Ranking nanobody variants against the protease Prp

The target is the ribosomal processing cysteine protease Prp from Eubacteriales. The site combines a helical surface with neighbouring strands and loops, and the binder is a nanobody.

Target sequence: MIKAVFAVKGEKFIGFTVKGHSGYAESGNDIICAGVSSALMLTVNTITDFFSVAADMDIRPDNEGYAKFRLKAPYVDDACTMIKSFYTHLTILEEEYGHIDVRTEQC

Starting nanobody: QWQLVESGGGLVQAGGSLRLSCTASGFTVSNYWMGWYRQTAGNEREWVAFILLGGSTHYADSVKGRFTISRDNAKNTVYLQMNSLKPEDTAVYYCATLSMTHIFELSWGQGTPVTVSS

This is the structural model for those sequences.
């Protein structure tokens, strides 16, 4: 099961935490892990490299698979929209394939 | 087959500097997220720094302003310049790359030990 929690401040998506256990992956889960990983990397690369927006991130490979990304204030609209696009992408994967739990958390 | 080889570790006094190197074979470092992690005995590996595809860099708060990650694409090598070293920086340092298909499956080098004496 991949768990994704998106941090929302008002209507703005300002970050996410994605975690999952690769040791439990089946054939269906491998495809889902690949889709989530590719979309996550695209999201982070776009925000930091192309938009040049400051953010914090924390990736822990020895845990049960953990990646955290959080924008720094001020929360630039283009970056928030890109994170919301990633959220929407994961809700579609959750609906079609399962094995993902996607939710939002006000902060 | 993908390989990462770290070098440049050693013993240094507090306030000193070291430059770690990570040479990759089997893949091109500029096509992947490349990073450094460190580990003390009995603890999980701690993230230190990343360099992303476009060259933007990110650092853990504990090393920000003291450490600089860079890469030399011609040598297929990533560097960690460590300045103003503290005893708390003592660890085995690992070079890593993140898999595009699994966000938590890193390819690791063997590590290079760094000891900072007071």
């Amino acid at each position: 099961m991949i768990k994704a929690v998106f941090a929302v401040k008002g209507e703005k998506f300002i970050g996410f935490t994605v975690k999952g256990h690769s040791g439990y992956a089946e054939s269906g889960n491998d495809i889902i892990c690949a889709g989530v990983s590719s979309a996550l990397m695209l999201t982070v690369n776009t925000i930091t490299d192309f938009f040049s927006v400051a953010a914090d991130m924390d990736i822990r490979p020895d845990n049960e698979g953990y990646a955290k990304f959080r924008l720094k204030a001020p929360y630039v609209d283009d970056a928030c929209t890109m994170i919301k696009s990633f959220y929407t992408h994961l809700t579609i994967l959750e609906e079609e394939y399962g094995h993902i739990d996607v939710r939002t958390e006000q902060c | 087959q993908w390989q990462l080889v770290e070098s440049g570790g050693g013993l240094v006094q507090a306030g000193g500097s070291l430059r770690l190197s990570c040479t990759a074979s089997g893949f091109t470092v500029s096509n992947y997220w490349m990073g450094w992690y460190r580990q003390t005995a009995g603890n999980e590996r701690e993230w230190v720094a990343f360099i992303l595809l476009g060259g933007s860099t990110h650092y853990a708060d504990s090393v920000k302003g003291r450490f600089t990650i860079s890469r030399d694409n011609a040598k297929n090598t990533v560097y960690l310049q460590m300045n103003s070293l503290k005893p708390e920086d003592t660890a085995v340092y690992y070079c890593a790359t993140l898999s595009m298909t699994h966000i938590f499956e890193l390819s690791w080098g063997q590590g290079t030990p760094v000891t900072v004496s007071s």

Numbering runs sequentially along each chain, without an antibody scheme. The target's helical surface runs from C33 to D49, with strand residues M57 and I59 and loop residue P61 nearby. All structures and binding effects here are computed, and nothing has been measured. Each variant mutates the parent, meaning the best nanobody so far, and is compared with it.

What does L52I/G54S/L98I do? In the binder's CDR2 loop, L52 grazes target V44, N45, T48, D49 and M57, and the G54 backbone hydrogen-bonds to target D49. In CDR3, L98 rests on target M41 and I59.

Prediction: The variant is expected to be a weaker binder. It has no reliable modelled pose, so contacts cannot show which mutation is responsible.

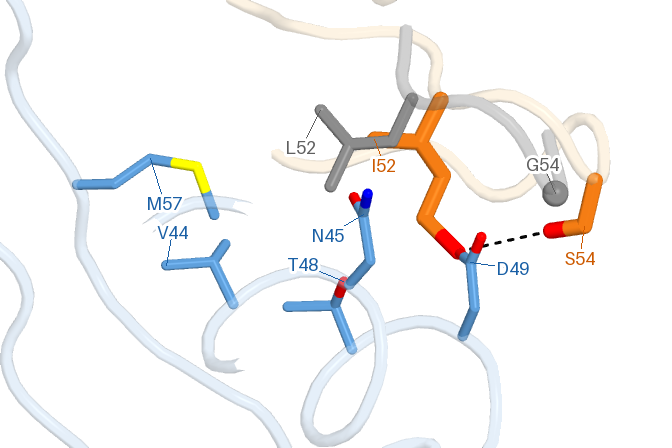
L52I and G54S near target T48, D49 and M57, with old side chains gray, new ones orange and target residues blue. In every panel, a dashed line is a polar contact in that particular model; only those that persist from model to model count as bonds in the text.

How does H102Q fare? This CDR3 histidine lies against target C33.

Prediction: Binding is expected to stay about the same. Q102 hydrogen-bonds to target S27, while binder R45 loses its salt bridge to target D62, perhaps an even trade. The parent stays.

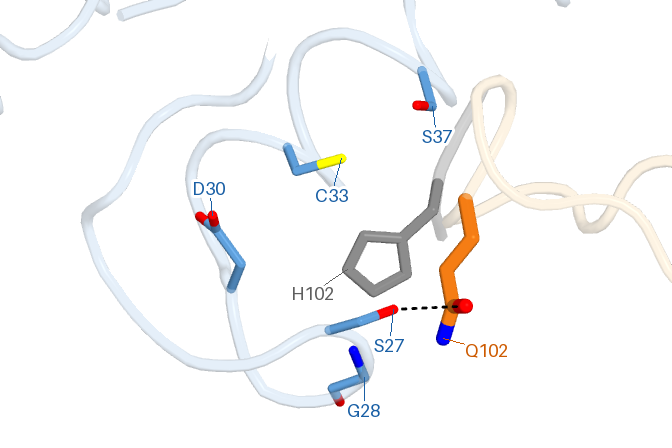
H102Q beside target S27, C33 and S37.

What about L52K/F104V? Binder L52 only brushes the target, while F104 in CDR3 covers target G65, Y66 and A67.

Prediction: Expected binding is similar, and the parent is kept. The pose shifts, with K52 hydrogen-bonding to target T48 and forming a salt bridge with D49, while V104 finds no lasting contact. New polar pairings here and elsewhere may offset the losses, which include binder W33's contacts with target N45 and I59.

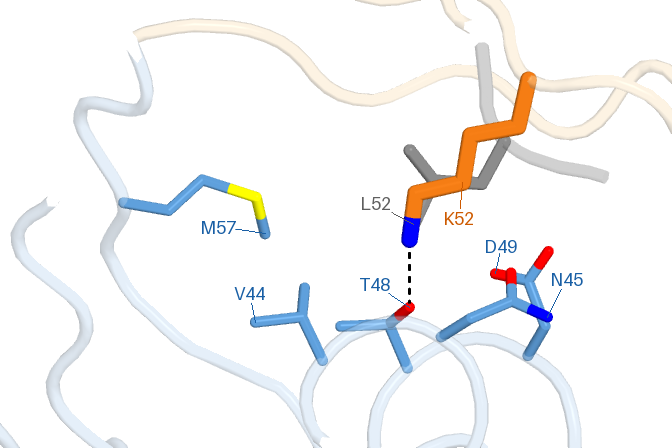
L52K among target N45, T48, D49 and M57.

How does L52S/T101D compare? Besides the lightly engaged L52, it changes CDR3's T101, whose backbone hydrogen-bonds to that of target A34.

Prediction: A weaker binder is expected. No dependable pose emerges, and the two mutations' effects cannot be separated.

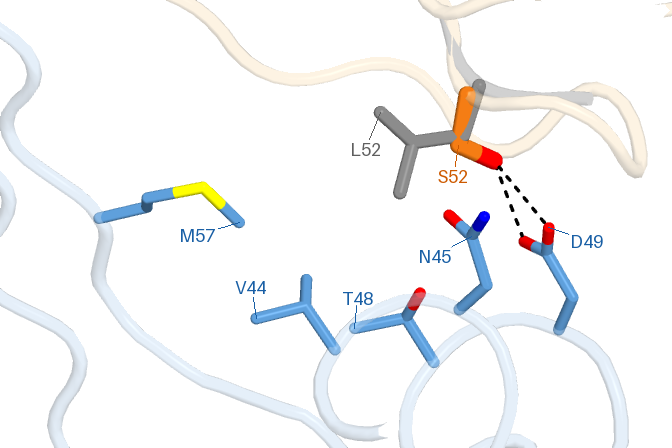
L52S near target T48, D49 and M57.

What follows from W33L/T101N? W33, in CDR1, sits against target M41, V44 and I59 and hydrogen-bonds to N45. Binder T101 has its backbone bond to target A34.

Prediction: This is expected to be a far weaker binder, with no trustworthy pose. Leucine lacks tryptophan's broad ring and hydrogen-bond donor, a plausible cause, although T101N may contribute.

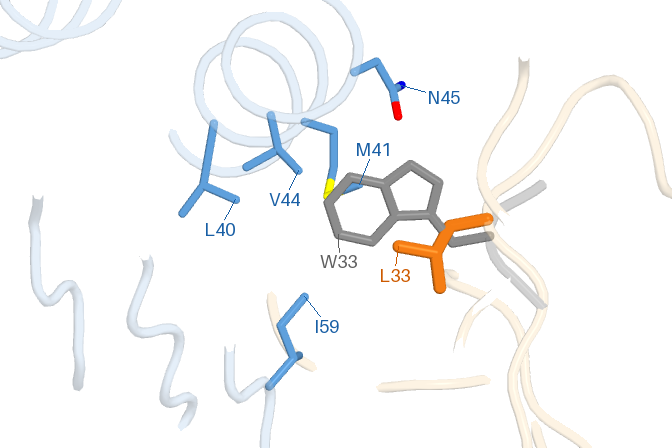
W33L with target M41, V44, N45 and I59.

What does M100Y/H102N/I103V do to CDR3? M100 contacts target M41, and H102 target C33. I103 leans on target S37 and L40, with a backbone hydrogen bond to S37.

Prediction: Little change in binding is expected, so the parent remains. Y100 still meets target M41, N102 grazes target S37, and V103 keeps the backbone bond while touching target S37 and M41. Similar contacts probably explain the similar result.

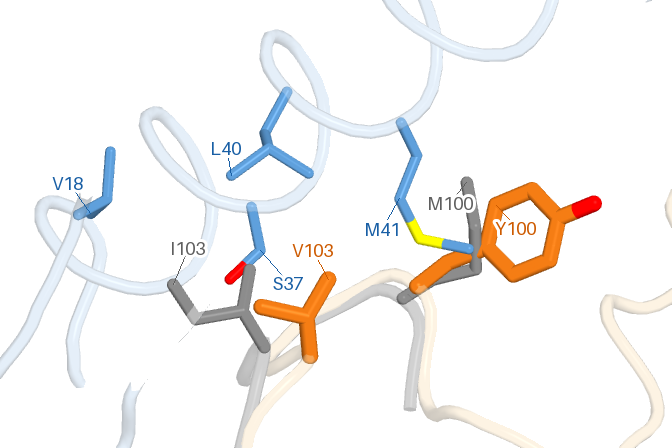
I103V and M100Y beside target S37, L40 and M41.

And L52Q alone? The binder's leucine skims the target around T48 and M57.

Prediction: The variant is expected to bind more weakly, and its pose is uncertain. A neutral polar group may be a poor exchange for leucine without the salt bridge that lysine can form.

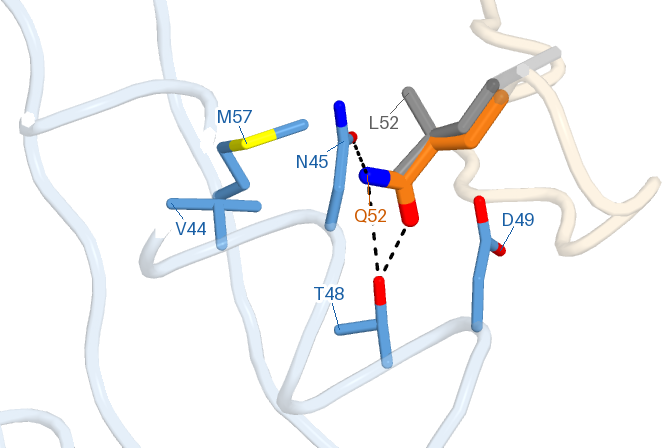
L52Q near target V44, T48 and M57.

What happens with L98W/M100Y? Both CDR3 residues touch target M41, and L98 also reaches target I59.

Prediction: This is expected to be a stronger binder, and it becomes the parent. W98 lies on target I59. Y100 keeps target M41 and adds hydrogen bonds to target N45 and, backbone to backbone, S38. These gains apparently outweigh lost contacts with target M57 and D62. M100Y also appears in an earlier neutral variant, which hints at a role for tryptophan without isolating it.

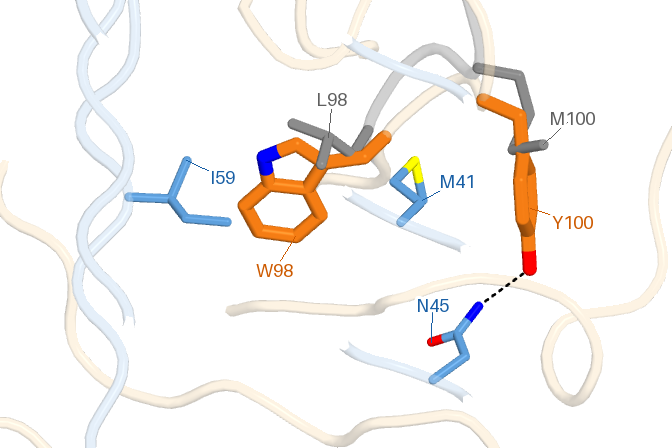
M100Y and L98W with target M41, N45 and I59.

How does L106A fare? This leucine, late in CDR3, rests against target P61.

Prediction: Stronger binding is expected, and the mutation is carried forward. A106 still meets target P61, while binder Y100 loses its bond to target N45 and F104 leaves target A67. The contacts do not explain the gain, though a smaller side chain might let the loop settle more easily.

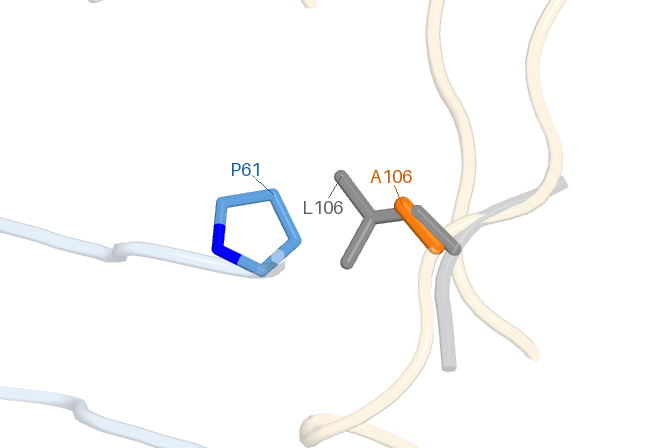
L106A beside target P61.

What about H58F/Y100V/H102N? In this parent, CDR2's H58 only brushes target A55 and M57. Y100 lies on target M41 and makes backbone hydrogen bonds to S37 and S38, and the H102 backbone also bonds to target S37.

Prediction: The variant is expected to be a stronger binder and takes over as parent. F58 settles on target M57, V100 retains target S38 and M41, and N102 meets target C33. Binder W33 gains target L40, and F104 gains target I2 and K19. Better nonpolar packing is a likely reason, but no single mutation can take the credit.

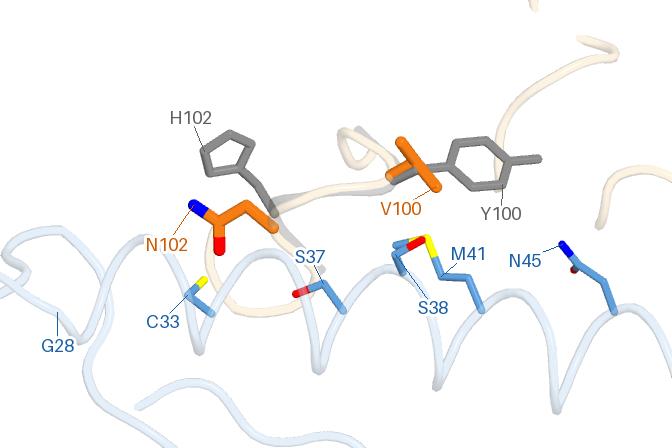
Y100V and H102N near target C33, S37, S38 and M41.

What does V100E/T101S/N102S do? These CDR3 residues sit on target M41, A34 and C33 respectively, and V100 shares a backbone bond with target S38.

Prediction: Binding is expected to weaken. E100 keeps valine's contacts and adds a hydrogen bond to target S38, and S101 stays on target A34, but S102 leaves target C33 and merely skims S37. That loss, or the cost of placing a charge beside a methionine, may outweigh the extra bond.

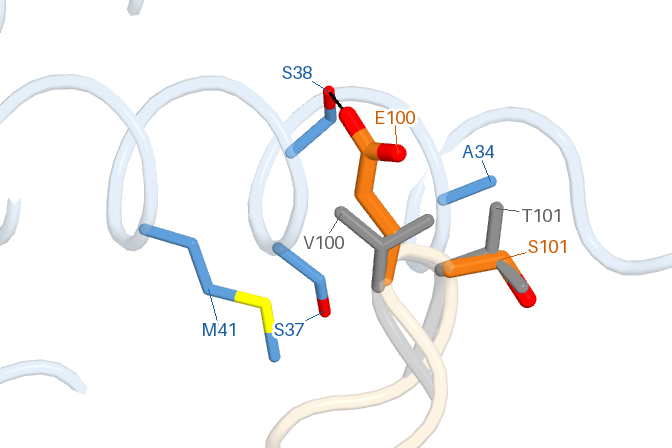
V100E and T101S with target A34, S38 and M41.

How does W98F/S99F compare? In CDR3, W98 rests on target I59, and S99 hardly reaches target M41.

Prediction: A weaker binder is expected. F98 contacts target I59 and P61, F99 remains scarcely engaged, and binder F104 loses target K19. The smaller ring at 98 may support the loop less well, or the new ring at 99 may be left exposed.

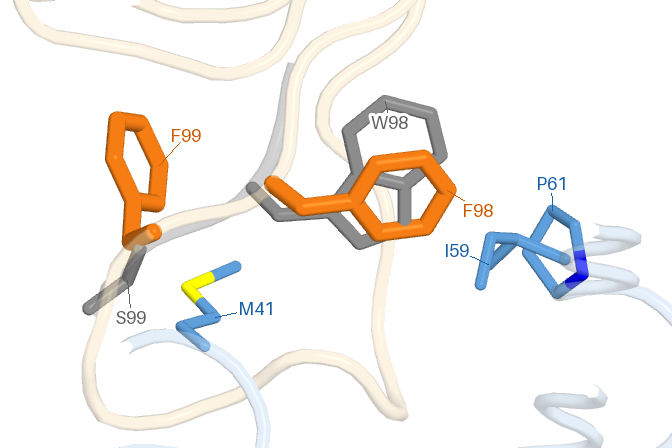
W98F and S99F near target M41, I59 and P61.

What about W98V by itself? It replaces the same ring over target I59 with a short, branched side chain.

Prediction: This variant is expected to be a weaker binder. V98 touches target M41 instead. Despite some new contacts elsewhere, binder I103 loses target I59 and F104 loses target I2 and K19, suggesting that tryptophan's bulk helps position the rest of CDR3.

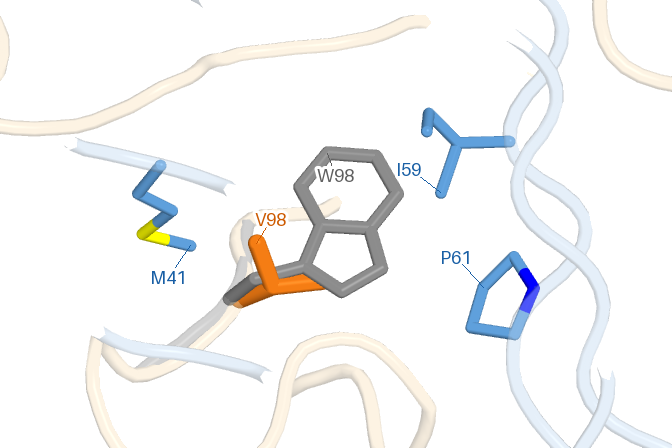
W98V with target M41, I59 and P61.

What is the effect of E105T? This CDR3 glutamate just grazes target P61.

Prediction: Expected binding is essentially unchanged, and the parent stands. T105 is equally peripheral, which probably explains the tolerance, although binder L52 loses contact with target M57.

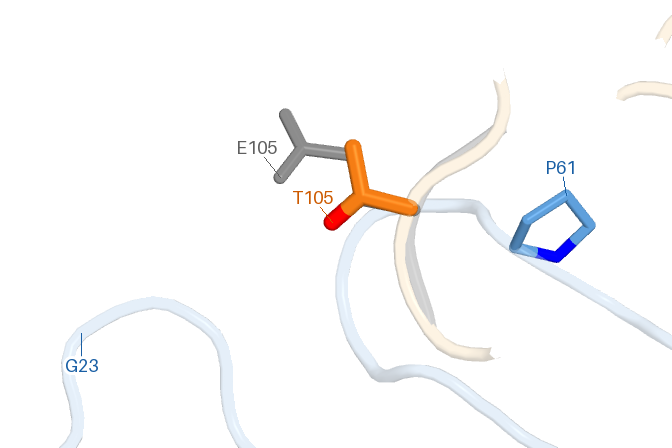
E105T near target G23 and P61.

How does F50M/G54I/T101R fare? In CDR2, F50 covers target M57 and I59, and the G54 backbone bonds to target D49. In CDR3, T101 touches target A34.

Prediction: It is expected to bind more weakly. M50 and I54 keep the old contacts, I54 adds packing against the target's D49 and F50, and R101 makes a backbone bond with target A34. These contacts offer no clear explanation.

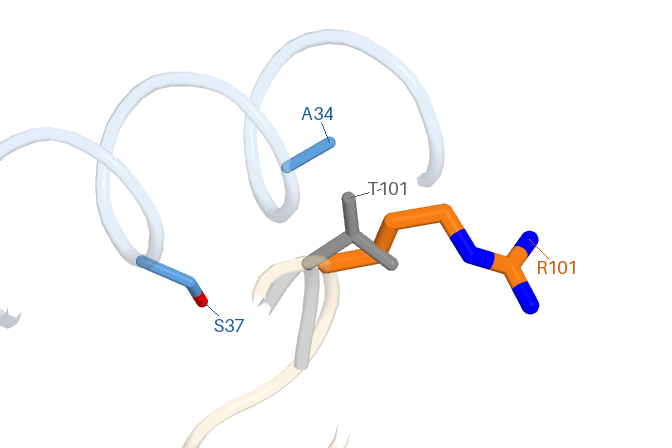
T101R beside target A34 and S37.

What does L52S do alone? In the current parent, L52 nestles against target T48 and M57.

Prediction: The variant is expected to be a weaker binder. S52 hydrogen-bonds to target D49 but gives up leucine's packing, while binder W33 loses target M57 and I103 loses target I59. One hydrogen bond seems too little to repay the lost nonpolar contact.

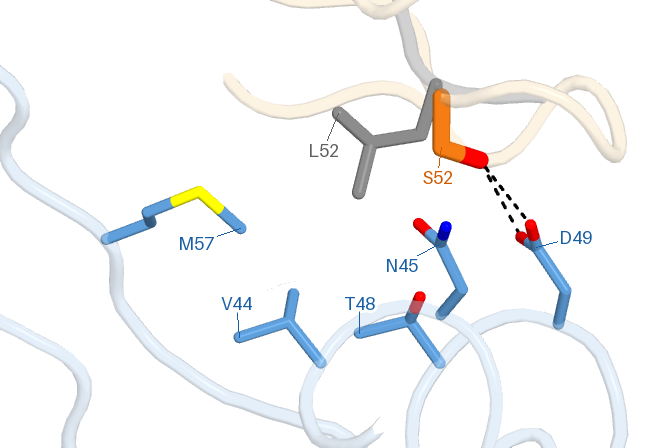
L52S among target T48, D49 and M57.

The best design overall carries H58F/L98W/M100V/H102N/L106A. It is expected to be a far stronger binder than the start, and its interface is modelled with confidence.

Final nanobody: QWQLVESGGGLVQAGGSLRLSCTASGFTVSNYWMGWYRQTAGNEREWVAFILLGGSTFYADSVKGRFTISRDNAKNTVYLQMNSLKPEDTAVYYCATWSVTNIFEASWGQGTPVTVSS

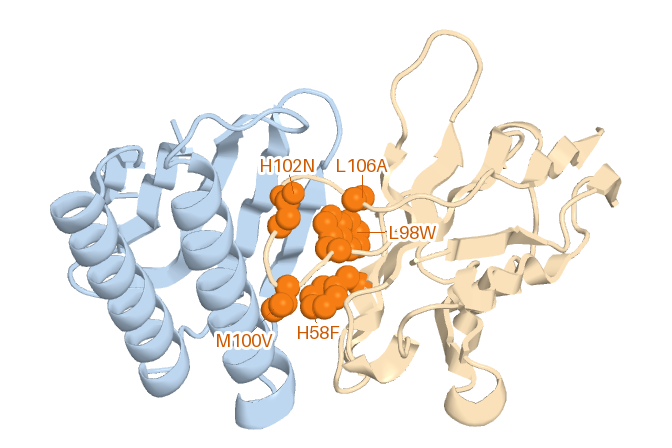
The final complex, with the target pale blue, the binder pale orange and side chains that differ from the start as orange spheres.

The predictions favor a binder that covers the target's nonpolar M41, M57 and I59 with large hydrophobic side chains. Binder W33 is central and also hydrogen-bonds to target N45, with binder F50, L52, F58 and W98 completing the patch. Single mutations support leucine over serine or glutamine at 52, tryptophan over valine at 98, and alanine over leucine at 106, which joins framework Y37 and W108 around target P61.

Along the helical surface, the favored design uses the compact, nonpolar V100 and I103, whose backbones bond to target S38 and S37, while binder G54 and S56 bond to target D49. Binder N102 meets target C33, and the F104 ring lies across the target's strands, though these choices are not tested singly. Positions 102 and 105 tolerate some polar substitutions. The predictions argue against shrinking the tryptophans at 33 and 98, trading hydrophobic packing for a lone hydrogen bond and, more tentatively, putting a charge at 100 or 101.